Client: What surface does my minibinder cover on its target, the phage tail tube assembly chaperone from Weissella paramesenteroides?

The target is: MAVKINVEEELGMKRPITVKVTNKNFRKTLKFQKKMLHLQILQTKQAEKEKAAEQERQAKIEAGEEVSDVEVDDLKDYEDYEKLIDEIDELQEGTVTYLGEVLHLSDTNIEKLDDLETDELQSLAEKVISKVMGIEPEQAKPEDKGLED

The 77-residue starting binder is: LPAEVQIAFLQALIAGLDDIERVVDRNGPPDDDMDPPERAEAQRQLDGAYGRFERLQAALARLAARLREEMRRRRGE

A model of the two together, with the target as the first chain:
């Protein structure tokens, strides 16, 4: 089974890339999709943690309580944030690696992926994932809106 | 949409992808080297796993939409 993926806007190639849906490529796609969802879970948890902390801070201010700038968990919060940033960086690199492997891109074309804006790179990855998994694109997916309610 | 619901939705999607991966590990995606009956059975198994994933995703999307509507009505009281 093979799928054709149009990459003219992203890489300037006039002909679609033919990707064989091999067991290997399908597994790579499943694993990459899981990494994206895992990161989205981490982002959602961090956003909720920050929202809850801000709500608690505001409630203390409204009650006239003193708000400390230093909390016992400050080092833990820094470590959690640093871990999230590391995961985001790893996913960005993993996206380029995934696309290069599944699309069999040359080094020149891989370098062109680095010239894409972040949203353009993600859109290309989502297009490839959808084609390989046989899932047609729908309206904005949760990861497209996962930064807000 | 509450963060708990978003996380549960994402965890359910990951579980669905794990199920699809398990089906692939057992049957593999259909390929040209399979006998026709073997290829058809592998495709049926994969279609079944995709169907379960899509139904789960649709159900969670409906739940999320219902929760957003419920919160809107509470604020609009």
């Amino acid at each position: 089974m093979a799928v054709k993926i149009n990459v003219e806007e992203e890489l300037g190639m006039k002909r679609p890339i033919t990707v064989k849906v091999t067991n290997k490529n399908f597994r790579k796609t499943l694993k990459f999709q899981k990494k994206m969802l895992h990161l989205q879970i981490l982002q959602t948890k961090q956003a909720e943690k920050e929202k809850a902390a801000e709500q608690e801070r505001q409630a203390k201010i409204e009650a006239g309580e003193e708000v400390s700038d230093v909390e016992v968990d400050d080092l833990k919060d820094y470590e959690d944030y640093e871990k999230l940033i590391d995961e985001i960086d790893e996913l960005q690199e993993g996206t380029v690696t995934y696309l290069g492997e599944v699309l069999h891109l040359s080094d020149t074309n891989i370098e062109k992926l680095d010239d894409l804006e972040t949203d353009e790179l993600q859109s290309l990855a989502e297009k490839v994932i959808s084609k390989v998994m046989g899932i047609e694109p729908e309206q904005a997916k949760p990861e497209d809106k996962g930064l807000e309610d | 949409l509450p963060a708990e619901v978003q996380i549960a939705f994402l965890q359910a999607l990951i579980a669905g992808l794990d199920d699809i991966e398990r089906v692939v590990d057992r049957n593999g995606p259909p390929d040209d080297d399979m006998d026709p009956p073997e290829r058809a059975e592998a495709q049926r198994q994969l279609d079944g796993a995709y169907g379960r994933f899509e139904r789960l995703q649709a159900a969670l999307a409906r739940l999320a939409a219902r929760l957003r509507e419920e919160m809107r009505r509470r604020r609009g009281e």

Consultant: Mainly a helical face running from Asn23 to Glu48, where hydrophobic Phe26, Leu30, Leu37 and Ile41 lie beside charged Arg27 and Lys34. The binder's first helix follows that face, while its second reaches target Met133 and Ile135. All structures and outcomes here are computed predictions, untested by experiment.

Client: Does D18Q with V24L favour binding or disfavour it?

Consultant: Favours it, as predicted. In the first helix, Gln18 rests against target Lys34, giving up the aspartate's salt bridge. Val24 touches target Arg27, whereas the longer Leu24 reaches Phe26. Covering that ring may help, though neither mutation is isolated. This variant becomes the working design.

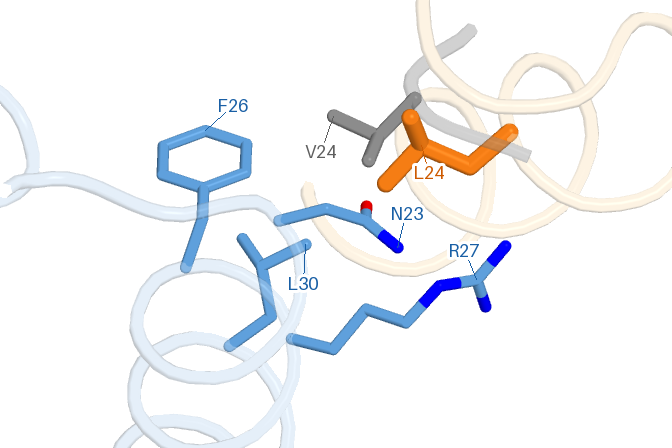
V24L beside target Asn23, Phe26, Arg27 and Leu30, with the old side chain gray, the new one orange and target residues blue. These views use one predicted model apiece and draw its polar contacts as dashes; only those that persist from model to model count as bonds in the text.

Client: If the working design acquires Y50L, which way does binding move?

Consultant: Upward, in the prediction. Tyr50, in the second helix, touches target Phe26 and Met133 and hydrogen-bonds to the latter's backbone. Leucine keeps only Phe26, but binder Phe53 gains contact with target Gln33, and binder Glu54 with target Ile135. The smaller side chain may let its neighbours settle closer. Y50L is carried forward.

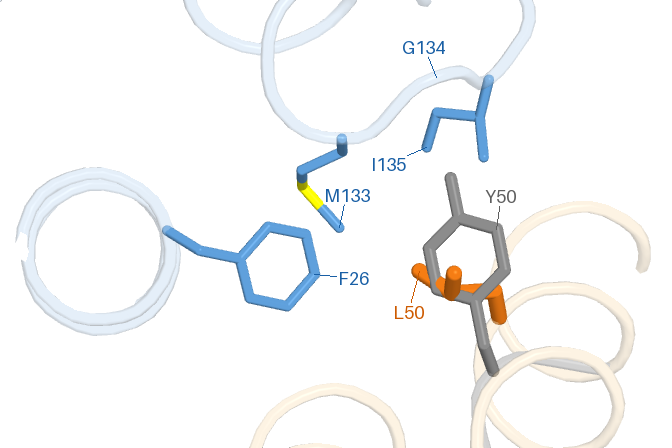
Y50L with target Phe26, Met133 and Ile135.

Client: Suppose I introduce L1I. What happens to binding?

Consultant: Predicted binding stays put. Neither side chain makes lasting contact from the binder's amino terminus, so the working design keeps Leu1.

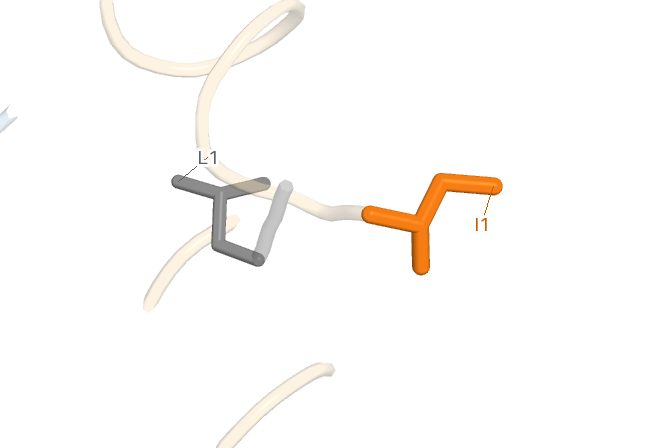
L1I, with the old binder overlaid on the new pose and no target residue near enough to draw.

Client: Is the variant with E54P and A64F going to bind worse?

Consultant: Yes, it is predicted to bind far worse, and is dropped. The contacts don't explain it: position 54 still touches target Ile135, and position 64 has no stable partner before or after. Proline lacks a backbone amide hydrogen and may distort the second helix, though Phe64 could share the blame.

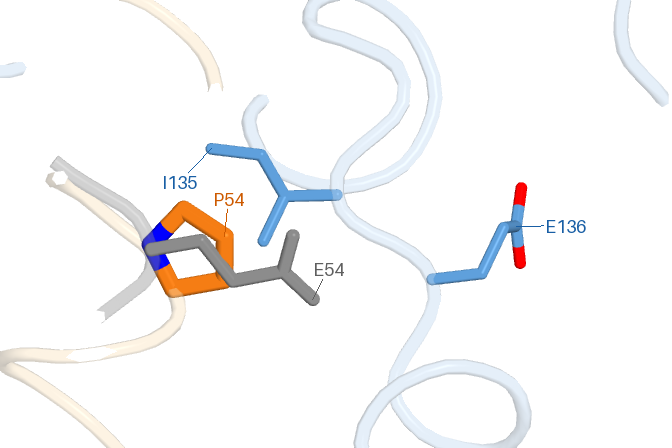
E54P beside target Ile135 and Glu136.

Client: Hypothetically, would Q57N with A61Y make binding worse or better?

Consultant: Neither, as modelled. In the second helix, shortening Gln57 removes faint contacts with target Gln33, Ile135 and Glu138, while position 61 goes from grazing target Asp144 to grazing Pro142. Contacts appear elsewhere with Gly146 and Leu147 in the target's tail, without evident benefit. Neither mutation is kept.

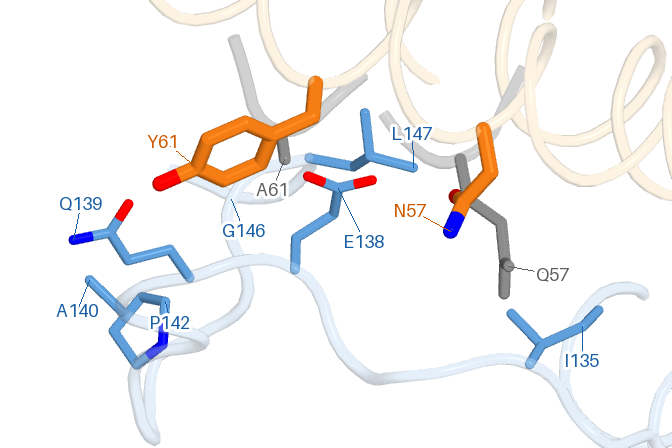
Q57N and A61Y with target Ile135, Glu138, Pro142, Gly146 and Leu147.

Client: Do L10Q and L24W together favour binding or disfavour it?

Consultant: They disfavour it, by prediction. Binder Gln10 retains leucine's contacts with target Gln40 and Ile41 and adds Leu37. Binder Trp24 stays on target Phe26 but leaves Arg27 and hydrogen-bonds to Asn23. Placing an amide against hydrophobic residues may be costly, or tryptophan may be too bulky. Both leucines stay.

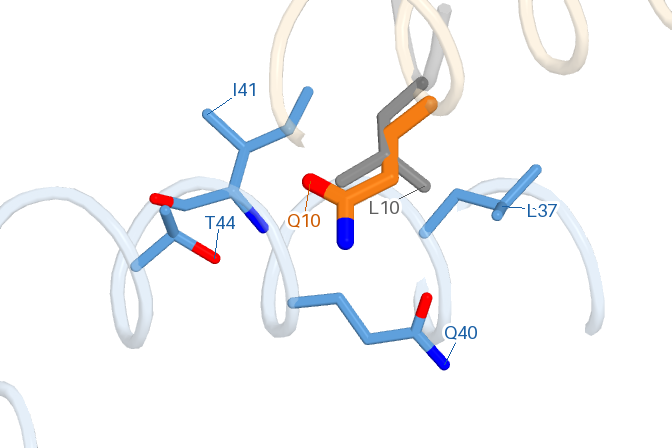
L10Q among target Leu37, Gln40, Ile41 and Thr44.

Client: If the working design takes on A64I and M71R, where does binding go?

Consultant: Probably nowhere; the prediction is flat. Both sit late in the second helix, without a firm hold on the target. Ile64 only brushes target Leu147, and Arg71 finds no partner, so neither is adopted.

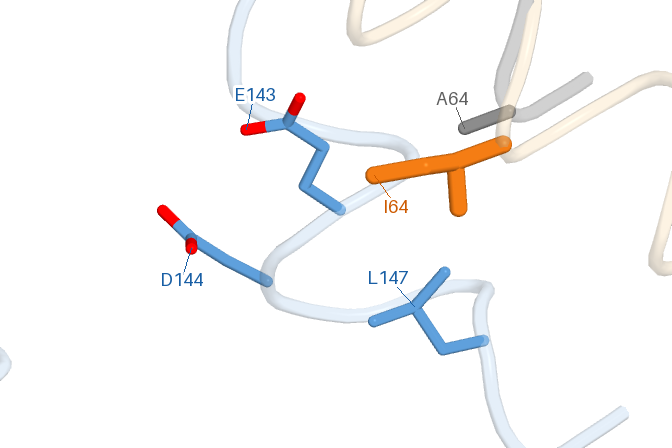
A64I near target Glu143, Asp144 and Leu147.

Client: Say I introduce Q6N and I20F. What happens?

Consultant: Predicted binding falls sharply, and the pair is discarded. In the first helix, Asn6 loses glutamine's faint contact with target Thr44, while Phe20 meets the same target residues as isoleucine, Phe26 and Leu30. A rigid ring may crowd that spot, but this variant alone cannot separate the mutations.

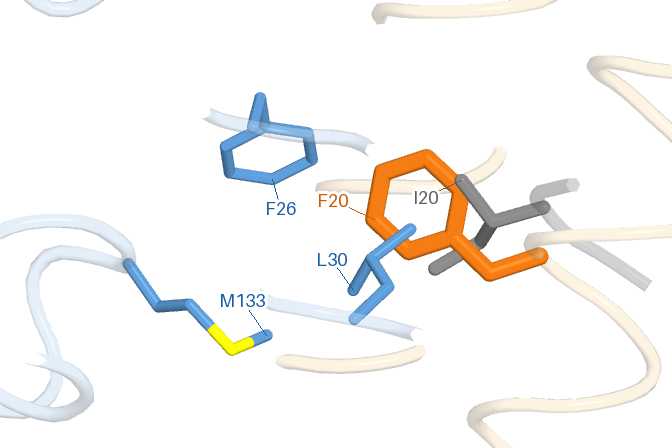
I20F with target Phe26, Leu30 and Met133.

Client: Will the variant with L10A and P29F bind the target worse?

Consultant: No, it is expected to bind better. In the loop after the binder's first helix, Pro29 touches only target Asn23; phenylalanine spreads across Val21, Thr22, Asn23 and Phe26. Binder Leu46 also comes against target Phe26. Binder Ala10 keeps target Ile41 but loses Gln40. Broader burial by the ring seems the likelier cause, though the mutations come together. Both enter the working design.

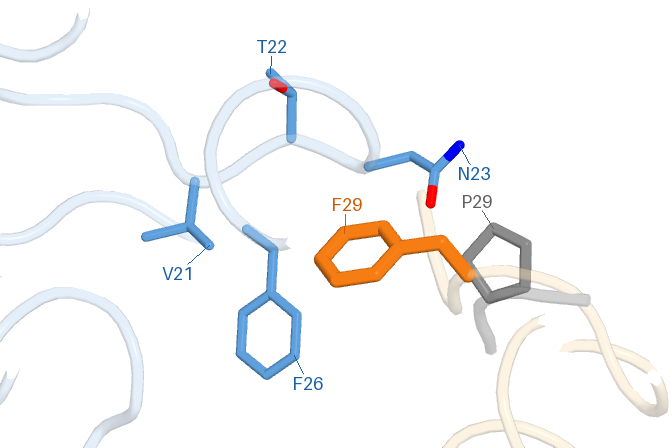
P29F beside target Val21, Thr22, Asn23 and Phe26.

Client: Would A58H make this binder worse or better?

Consultant: Neither, in the prediction. Histidine reaches target Leu147 from the second helix, where alanine has no stable contact. That end of the target may be too mobile to reward the extra touch. Ala58 stays.

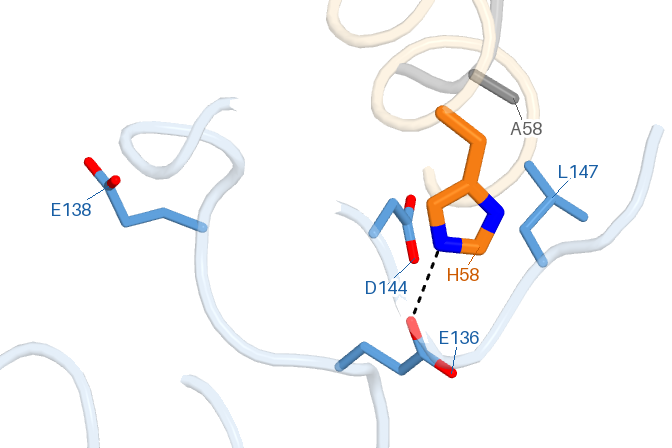
A58H with target Glu136, Glu138, Asp144 and Leu147.

Client: Does M71E favour binding or disfavour it?

Consultant: Neither, it seems from the prediction. Like methionine, glutamate makes no sustained contact, which may be why either charge is tolerated here. The working design is unchanged.

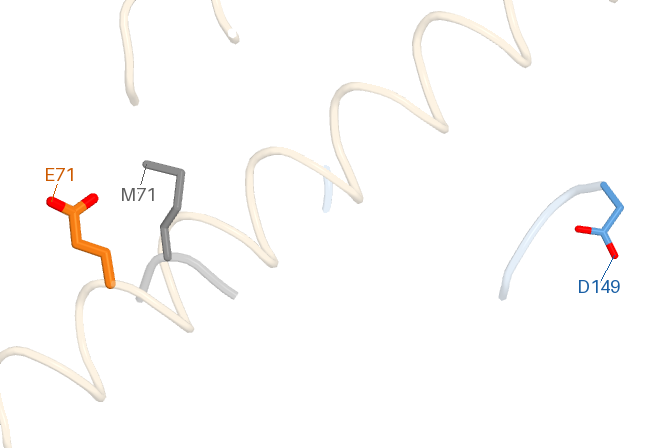
M71E near target Asp149.

Client: Were the working design to acquire D25N and F29E, which direction would binding move?

Consultant: Downward, as computed. Binder Asp25's salt bridge to target Arg27 becomes a hydrogen bond. Binder Glu29 forms its own bridge to that arginine and keeps target Asn23, but loses Val21, Thr22 and Phe26. The new charge pair apparently cannot make up for what is lost, and neither mutation is kept.

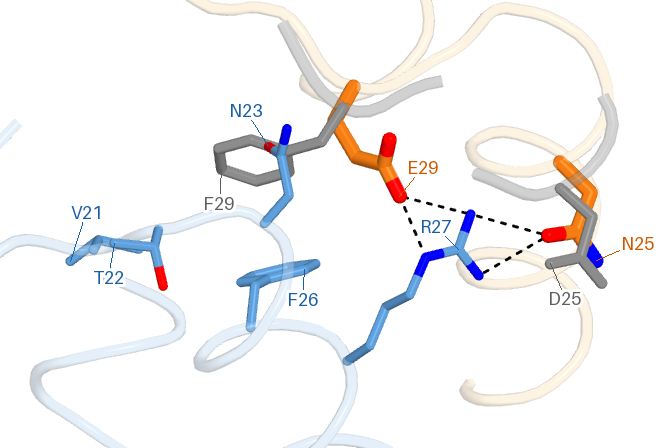
F29E and D25N with target Val21, Thr22, Asn23, Phe26 and Arg27.

Client: What happens to binding if I introduce Q6N with R72A?

Consultant: It is predicted to hold level, so the pair is left out. Binder Gln6 rests on target Thr44, which asparagine scarcely reaches, and position 72 is unengaged either way. Since Q6N is tolerated here, I20F probably causes the earlier steep drop, although the backgrounds differ.

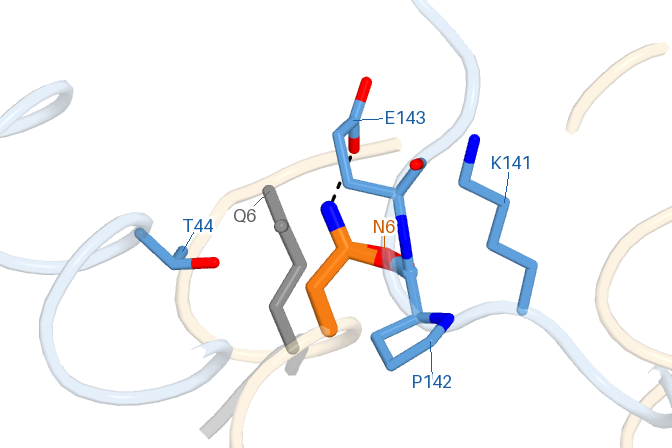
Q6N with target Thr44, Lys141, Pro142 and Glu143.

Client: Is the I20M variant going to bind worse?

Consultant: No, about equally, as modelled. Methionine keeps target Leu30 and trades Phe26 for Met133, while binder Leu50 also leaves target Phe26. A flexible chain may adapt to this space where a ring cannot. Ile20 remains.

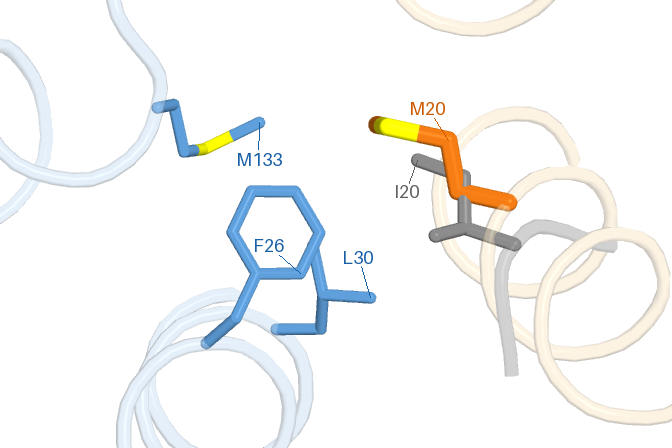
I20M among target Phe26, Leu30 and Met133.

Client: Hypothetically, would Q11F with R72P weaken binding or strengthen it?

Consultant: Neither is predicted, so they are not carried forward. In the first helix, Phe11 lies against target Ile41, which glutamine only skims. Position 72 still has no steady partner, and proline so near the end of the second helix may disturb little that matters.

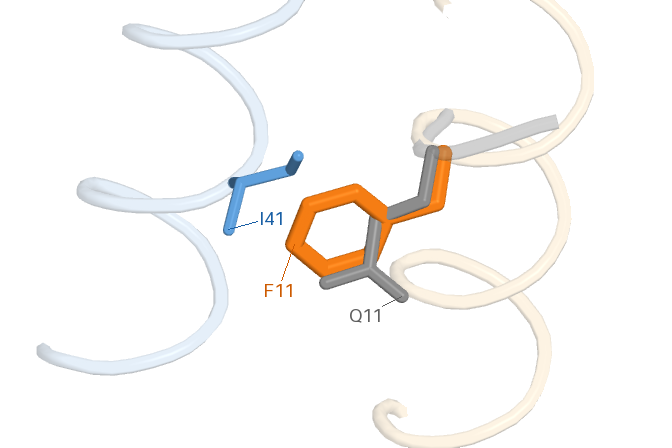
Q11F beside target Ile41.

Client: Does D25L favour binding or disfavour it?

Consultant: Neither, by prediction. Leucine gives up the salt bridge to target Arg27 and finds no replacement, while binder Glu21 gains packing against target Lys34. The bridge looks dispensable, which points to F29E as the likelier problem in its pairing with D25N. Asp25 stays.

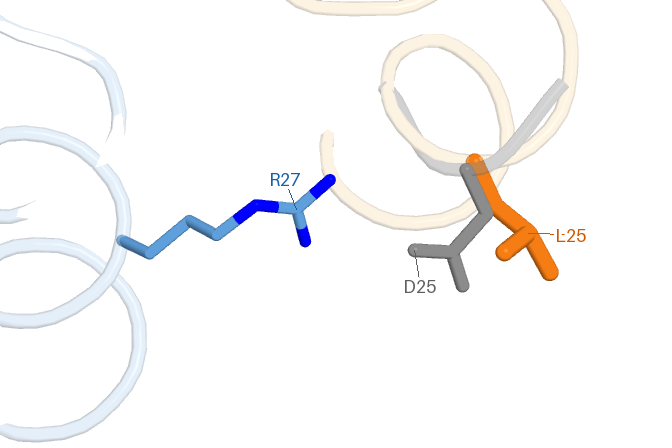
D25L beside target Arg27.

Client: If the working design picks up A3P, which way does binding move?

Consultant: It is expected to stay flat. Both residues touch target Glu48, and a helix's first turn often accommodates proline. Ala3 is retained.

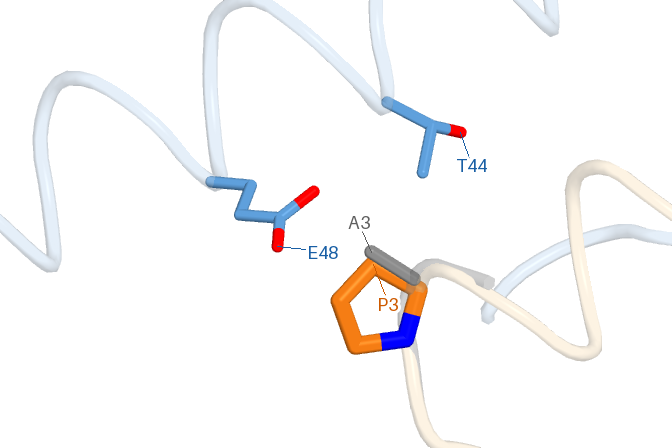
A3P near target Thr44 and Glu48.

Client: Suppose I introduce A10P and E38V. What happens to binding?

Consultant: Computed binding stays put. Binder Pro10 keeps target Ile41 and adds Leu37, while binder Ile7 loses target Ile41, perhaps an even exchange. Binder position 38, in the second helix, forms no lasting contact either way. The contacts don't explain why proline is tolerated this far into a helix. Neither mutation is adopted.

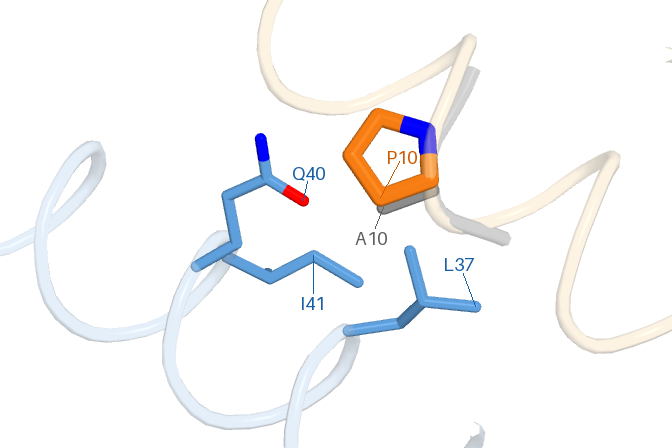
A10P with target Leu37, Gln40 and Ile41.

Client: Which variant ranks best overall?

Consultant: The one carrying L10A, D18Q, V24L, P29F and Y50L. It is predicted to bind far better than the start, with a confidently modelled interface.

Its sequence is: LPAEVQIAFAQALIAGLQDIERVLDRNGFPDDDMDPPERAEAQRQLDGALGRFERLQAALARLAARLREEMRRRRGE

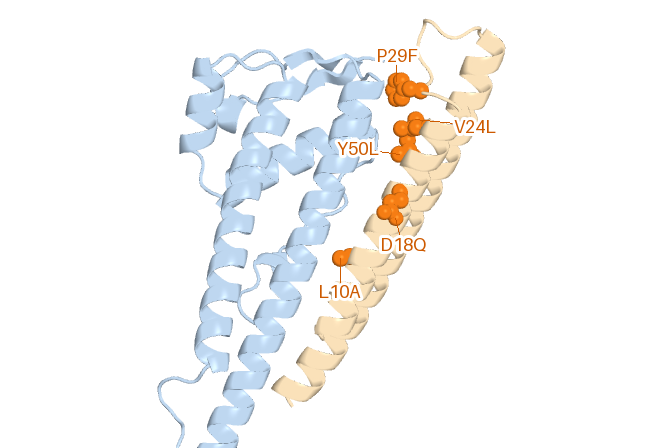
The whole final complex, with the target pale blue, the binder pale orange and side chains that differ from the start as orange spheres.

Client: So what does this target want from a binder?

Consultant: The predictions favour a hydrophobic enclosure around target Phe26. On the binder, that means leucines at 24, 46 and 50, isoleucine at 20, where methionine also serves, and phenylalanine at 29 reaching target Val21 through Asn23. Of the retained mutations, only Y50L shows its benefit alone.

Along the first helix, the favoured design sets nonpolar Ile7, Ala10, Leu13, Ile14 and Leu17 against the target's stretch from Gln33 to Lys45, and binder Glu21 pairs with target Lys34. Binder Phe53 and Glu54 cover target Ile135. Most of these are never varied, so their roles are inferred from contacts.

The predictions argue against a ring at binder position 20, an acid at 29 and proline at 54, and caution against combining glutamine at 10 with tryptophan at 24, though each warning rests on paired mutations. The salt bridge to target Arg27, extra contacts with the target's tail and changes at the binder's ends do little for predicted binding.